Nanobody mutants against a TusA family sulfurtransferase

Target, a TusA family sulfurtransferase from Bacillota: MREIDARGLSCPEPVMQVNMALKAFPGEELKILVSEAHSYHNVEDLLKDKKIAYEGKELEEHYEIIARP

Starting nanobody (VHH): QVQLVESGGGSVQAGGSLRLSCAASGSISSLGTMGWFRQAPGKEREGVAALNVRSGRTYYADSVKGRFTVSLDNAKNTVYLQMNSLKPEDTALYYCAALAIVLTKALSVSDYAYWGQGTQVTVSA

Predicted starting complex, target first:
């Protein structure tokens, strides 16, 4: 599993980072960290559009998504 | 394409300090993570430190925590490794590495796409 640390990045960078990671690490599980709710929802939308299974949760100071391509 | 060139290696006595530099050139505006690795004679290459160049977050191998500090000079596109309280077991060829993606805990060789040629650090007892 690879951990993508997009905390502190503003739109659209977190989505861009996830898209690059999906290409660079095909078929690998990704843990994705973002700071803002908008970034979290945008990453969810990207994964839904690509039909990638994921689990997301809000943590104390950030959001986490586990993507399972 | 990214080129990485390390410098600043040398010989010091135990307890001494060195600062390594890694100058990045080429398509560097998209870099997300830079890291330092080392390979001692007869050992596997191992991760030493990593820097998320976007957020400034750092991560260190346990063996160097408190002694080594990684930092970035954006104006010079250069990452530094300040090595203090050096020990003979720090003797190794030190490599700089880079990737366009922002990773955390990126201390695995397989995390990185671009590599420098290395700079030798030798610490005498």
């Amino acid at each position: 599993m690879r951990e993508i640390d997009a905390r502190g990045l503003s739109c659209p960078e977190p989505v861009m980072q996830v898209n690059m990671a999906l290409k660079a690490f095909p078929g690998e599980e990704l843990k994705i960290l973002v700071s803002e709710a908008h970034s979290y929802h945008n990453v969810e939308d990207l994964l839904k559009d690509k039909k990638i299974a994921y689990e997301g949760k809000e943590l104390e100071e950030h959001y986490e998504i586990i993507a399972r391509p | 394409q990214v080129q990485l060139v390390e410098s600043g290696g040398g010989s010091v006595q135990a307890g001494g300090s060195l600062r390594l530099s890694c100058a990045a050139s080429g398509s560097i505006s998209s870099l997300g993570t830079m890291g330092w690795f080392r390979q001692a004679p007869g050992k596997e290459r191992e991760g030493v430190a990593a820097l998320n160049v976007r957020s400034g977050r750092t991560y260190y191998a346990d063996s160097v925590k408190g002694r080594f500090t990684v930092s970035l000079d954006n104006a010079k596109n250069t990452v530094y490794l300040q090595m203090n309280s050096l020990k003979p077991e720090d003797t190794a060829l030190y490599y700089c590495a880079a990737l366009a993606i922002v990773l955390t805990k990126a201390l695995s060789v397989s995390d990185y796409a671009y590599w420098g040629q290395g700079t030798q650090v030798t610490v005498s007892a």

The site spans a target strand (Arg2 to Asp5), the following loop (Arg7, Leu9), and a helical face (Glu13, Gln17, Met20, Ala21) with Phe25 just beyond it. The nanobody's CDR3 lies along the strand, where its Val102 and Thr104 make backbone-to-backbone hydrogen bonds with target Asp5 and Glu3, respectively. Binder Ile101 rests against target Ile4, Met20 and Ala21, and binder Leu103 against target Phe25. Salt bridges join CDR2 Arg54 to target Glu13, CDR2 Arg57 to target Asp5, and CDR3 Asp111 to target Arg2.

All mutations are in the nanobody, which is numbered sequentially rather than by an antibody scheme. Every structure and effect described here is computed, not measured.

1. L103R, in CDR3, is predicted to be strongly deleterious relative to the starting design. Leu103 lies against the ring of target Phe25, whereas the arginine mutant cannot be placed reliably on the target. Since this is a single mutation, the loss belongs to position 103, and the likely reason is that a long, charged side chain suits this hydrophobic patch poorly. The starting design remains the current lead.

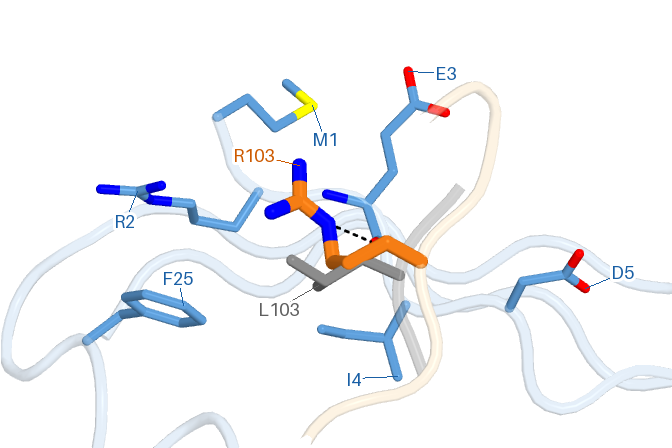
L103R beside target Arg2, Ile4 and Phe25, with the old side chain in gray, the new one in orange and target residues in blue. Throughout, dashed lines are the polar contacts of just the one model drawn; the discussion ignores those that don't recur across predictions.

2. With R54N, R57Y and T104G, the modelled interface deteriorates. Both CDR2 salt bridges, to target Glu13 and Asp5, disappear. Asn54 still touches target Leu9 and adds a hydrogen bond to the backbone of target Arg7, while Tyr57 lies against Arg7 without the former like-charge pairing. Gly104 keeps the backbone bond to target Glu3 but gives up the packing there and on Asp5. Elsewhere, binder Leu103 gains contact with target Arg2, but Ile101 loses target Ile4 and Ser110 loses its bond to Arg2. The gains apparently do not repay the lost charge pairs and packing, and the mutant is dropped.

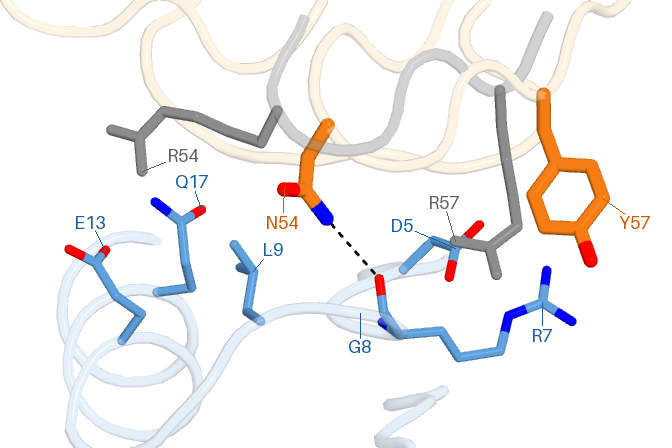
R54N and R57Y with target Asp5, Arg7, Leu9 and Glu13.

3. N52Q, L103N and S110P together are predicted to be highly deleterious. In the current lead, Asn52 bonds to the backbone of target Asp5, Leu103 meets target Phe25, and the Ser110 backbone bonds to target Arg2. The mutant yields no trustworthy complex to compare. A polar residue at 103 is a plausible cause, given mutant 1, but the other mutations may contribute.

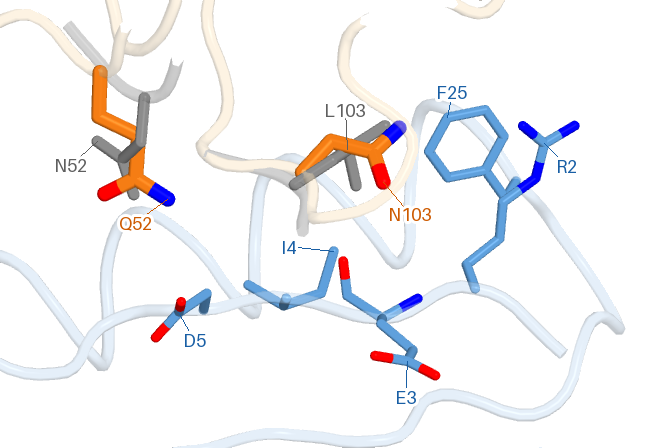
L103N and N52Q near target Ile4, Asp5 and Phe25.

4. The modelled interface deteriorates sharply with R54P, L103S and K105S. Proline removes the charge that pairs with target Glu13, and serine removes the hydrophobic bulk facing target Phe25, while binder Lys105 only grazes target Glu3 to begin with. The mutant's position on the target is uncertain, so it is only an inference that both binding loops lose an anchor.

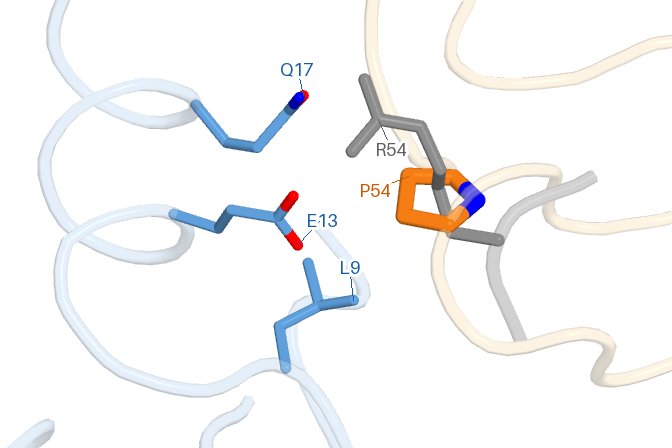
R54P with target Leu9, Glu13 and Gln17.

5. Combining R54K, I101Y, V102L and L103P is predicted to be severely deleterious. No dependable binding geometry emerges. The mutations rewrite the stretch of CDR3 that touches both the target strand and the helix, including Val102, which fits against target Asp5, Ala6, Leu9 and Gln17. Tyrosine may be too bulky at 101, and proline could distort the backbone pairing on either side of 103, but neither effect is isolated.

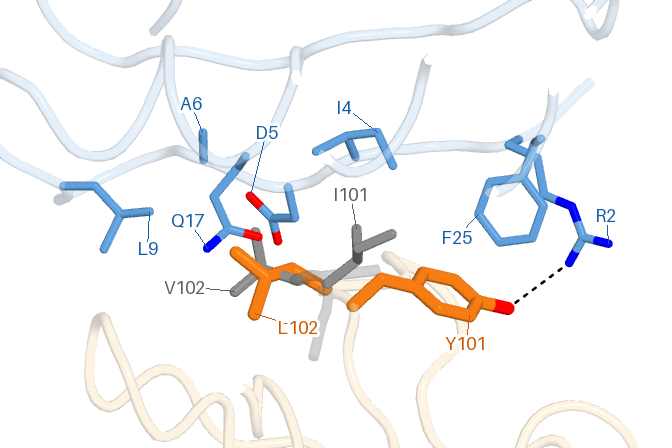
V102L and I101Y among target Ile4, Asp5, Leu9, Gln17 and Phe25.

6. N52S, R54N, T104S and D111N cause a large deterioration of the modelled interface. The new contacts cannot be assigned with confidence. The mutations keep these positions polar, yet they neutralize the binder's partners for target Glu13 and Arg2 and trim the side chains beside target Asp5. This suggests that polarity alone is not enough here. The starting design is still the current lead.

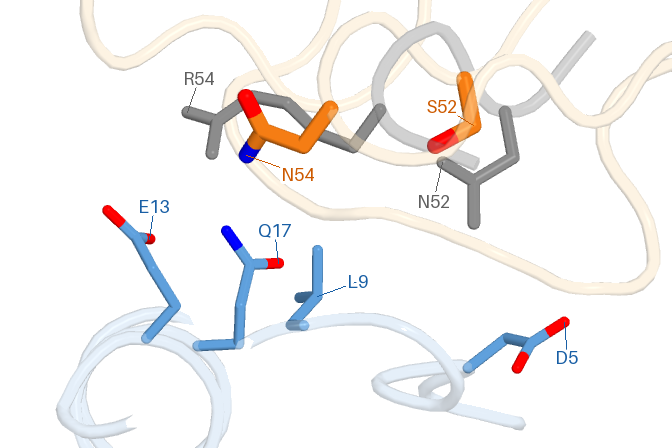
R54N and N52S with target Asp5, Leu9 and Glu13.

7. T104N is predicted to be beneficial. Asn104 keeps threonine's backbone bond to target Glu3 and its packing against Glu3 and Asp5, and adds a further hydrogen bond to Glu3. The amide reaches farther than threonine's hydroxyl, which probably helps it donate to this acidic surface without disturbing the strand pairing. This mutant becomes the current lead.

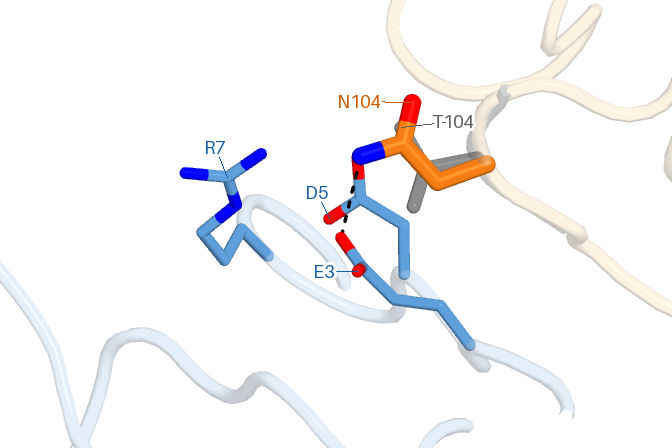
T104N beside target Glu3, Asp5 and Arg7.

8. With D111L, the modelled interface deteriorates. Asp111 forms a salt bridge with target Arg2, whereas Leu111 leans on target Phe25 instead. Hydrogen bonds also appear between the binder's Ala100 backbone and target Gln17, and between binder Asn104 and target Asp5. The charge pair seems to be worth more than these gains together, so Asp111 is retained.

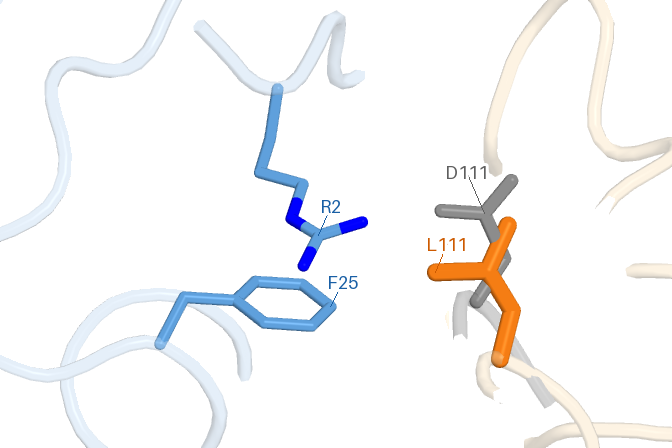
D111L with target Arg2 and Phe25.

9. The set R54S, S55D, L99R and D111E is predicted to be strongly deleterious. Ser55 and Leu99 only brush target Arg7 and Phe25, respectively, but Arg54 and Asp111 both hold salt bridges. Serine cannot replace the first, glutamate changes the reach of the second, and Arg99 may bring a charge near the hydrophobic patch. The mutant complex is too uncertain to distinguish these explanations, and the current lead stands.

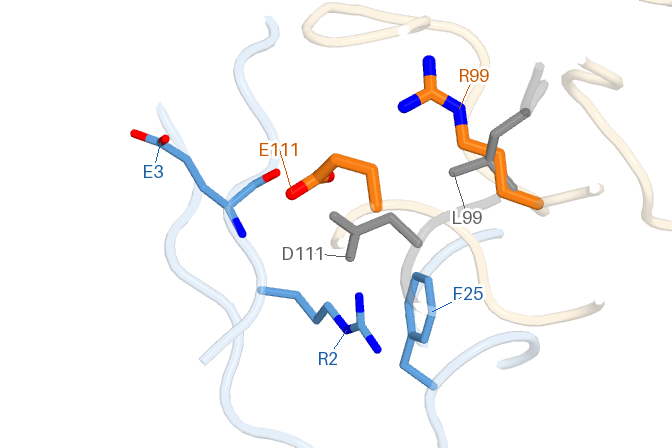
D111E and L99R near target Arg2, Glu3 and Phe25.

10. The modelled interface improves with V53A, A100V, V102I and S110D. Ala100 makes only glancing contact with the target helix, whereas Val100 packs against target Met20 and bonds through its backbone to Gln17. Ile102 preserves valine's backbone bonds to target Asp5 and Gln17 and its packing, except on Ala6. The Asp110 backbone bonds to target Arg2, and position 53 makes no lasting contact in either form. Binder Asn52 shifts its bond from the backbone of target Asp5 to the side chain, Asn104 also bonds to Asp5, and Leu103 reaches target Ile4, although Arg54 leaves target Leu9. Fuller packing on the helix may help, but no mutation can be credited alone. All four enter the current lead.

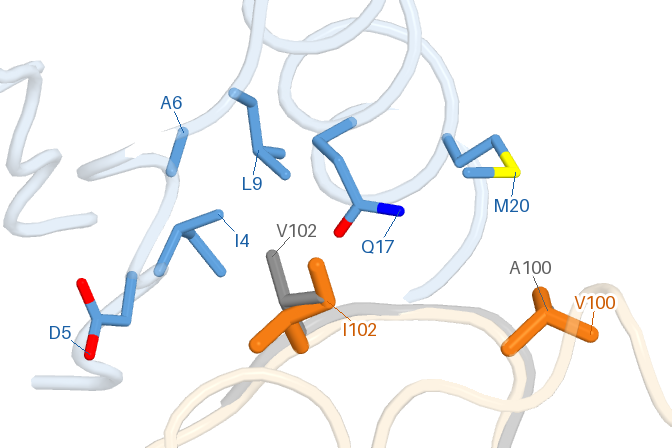
V102I and A100V with target Asp5, Leu9, Gln17 and Met20.

11. R54L, I101V and I102P are jointly predicted to be very deleterious. The mutant has no reliable placement on the target. Leucine cannot form the salt bridge with target Glu13, and valine shortens a side chain that spans target Ile4, Met20, Ala21 and Phe25. Proline lacks a backbone NH and restricts the chain's shape, so it would be expected to disturb the pairing of position 102 with target Asp5.

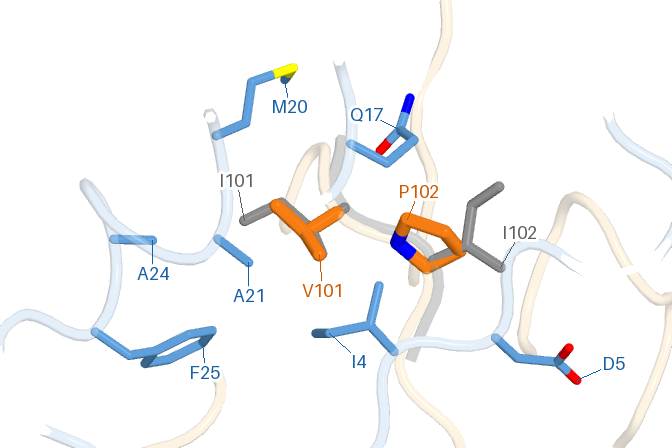
I101V and I102P among target Ile4, Asp5, Gln17, Met20 and Phe25.

12. S29V, in CDR1, is predicted to be neutral. Neither serine nor valine makes a persistent contact with the target, which fits the lack of effect. The current lead keeps Ser29.

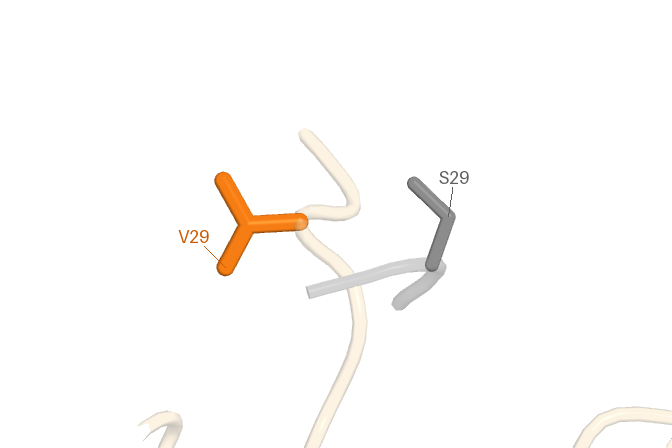
S29V, with the old binder laid onto the new pose and no target residue close enough to draw.

13. For R54F, L99T, V100A and N104T, the predicted effect is deleterious. Phe54 rests on target Gly8 and Leu9 in place of the salt bridge to Glu13. Thr104 keeps the backbone pairing but loses asparagine's side-chain bonds to target Glu3 and Asp5, and binder Asn52 also releases Asp5. Ala100 retains valine's contacts, and Thr99 gives up only a faint touch on target Phe25. The lost bonds to acidic residues are the likeliest explanation, in line with mutant 7. The mutant is not kept.

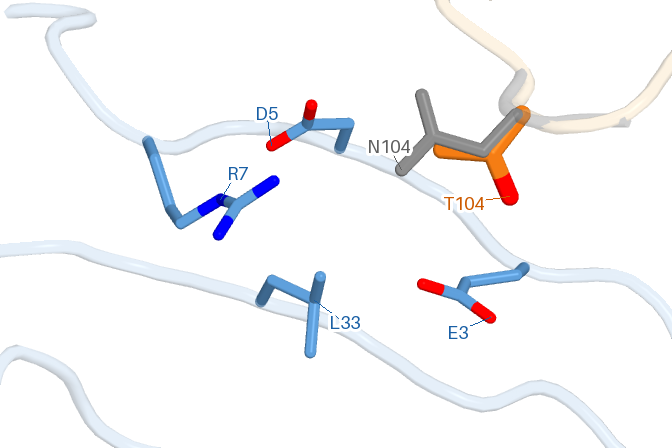
N104T with target Glu3, Asp5, Arg7 and Leu33.

14. I102R makes the modelled interface deteriorate greatly. Arg102 keeps the backbone bonds to target Asp5 and Gln17, still packs against Asp5 and Leu9, and even adds hydrogen bonds to the target backbone at Asp5 and Arg7. However, the packing on Gln17 goes, as does the bond from binder Asn52 to Asp5. These changes hardly explain so large a loss. Perhaps confining a charged group where an aliphatic one fits costs more than the new bonds return. Ile102 stays.

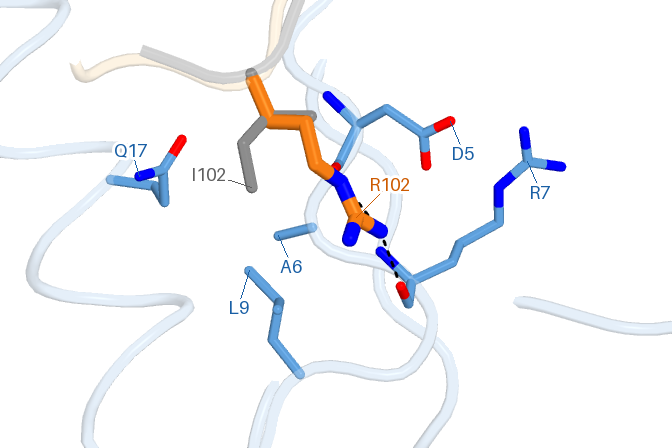
I102R beside target Asp5, Arg7, Leu9 and Gln17.

15. R57S, I101Y and D110E are predicted to be highly deleterious together. No credible complex is obtained. Serine removes the salt bridge to target Asp5, along with the like-charge approach to target Arg7, while position 110 bonds to target Arg2 only through its backbone in the current lead. As in mutant 5, tyrosine may crowd the space Ile101 fills between the target strand and helix, though it has companions in both cases.

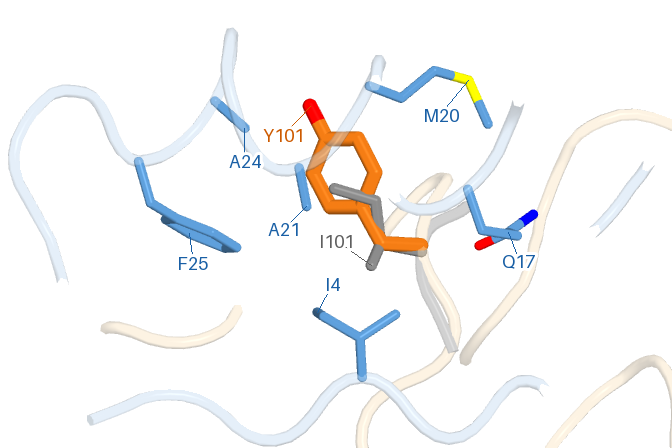
I101Y among target Ile4, Met20, Ala21 and Phe25.

16. With S30I, L99T and K105G, the modelled interface improves. Leu99 only skims target Phe25, Ser30 and Lys105 have no stable contact, and none of the new residues engages the target consistently. Direct contacts therefore do not explain the gain, although an effect on loop shape is possible. All three mutations are carried forward.

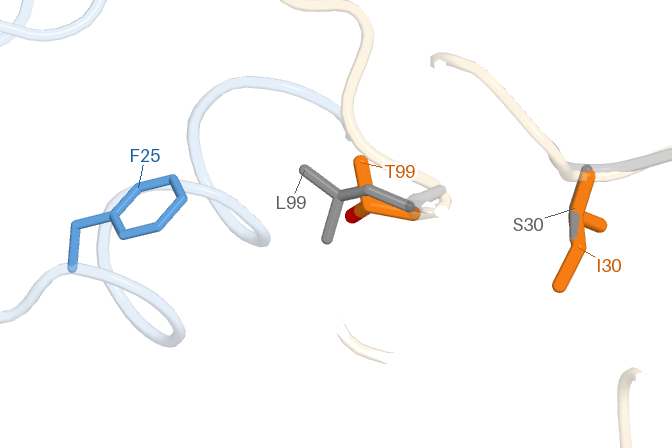
L99T and S30I, with target Phe25.

Mutant 16 is the best design overall, with a confidently predicted interface that is much improved over the start. It carries S30I, V53A, L99T, A100V, V102I, T104N, K105G and S110D.

Final nanobody: QVQLVESGGGSVQAGGSLRLSCAASGSISILGTMGWFRQAPGKEREGVAALNARSGRTYYADSVKGRFTVSLDNAKNTVYLQMNSLKPEDTALYYCAATVIILNGALSVDDYAYWGQGTQVTVSA

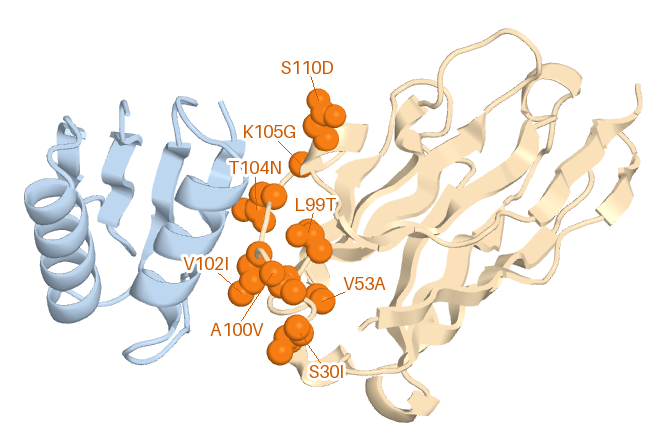
The whole final complex, with the target in pale blue, the binder in pale orange and side chains that differ from the start as orange spheres.

Against this target, the predictions favor an interface carried by CDR3 positions 100 to 104. The backbone at 102 and 104 pairs with the target strand, while aliphatic side chains cover the adjoining surface: Val100 on target Met20, Ile101 on target Met20, Ala21 and Phe25, Ile102 on target Asp5, Leu9 and Gln17, and Leu103 on target Ile4 and Phe25. At 104, asparagine is preferred to threonine, probably as a hydrogen-bond donor to target Glu3 and Asp5.

Around this core, the predictions favor complementary polar groups: binder Asp111 for target Arg2, Arg54 for target Glu13, and Arg57 and Asn52 for target Asp5. Of these, only Asp111 is tested alone. The clearest things to avoid are arginine at 102 or 103 and trading the salt bridge at 111 for leucine packing. Combined mutants also argue, less directly, against proline at 102 or 103, tyrosine at 101, small polar residues at 103, and removal of the CDR2 arginines.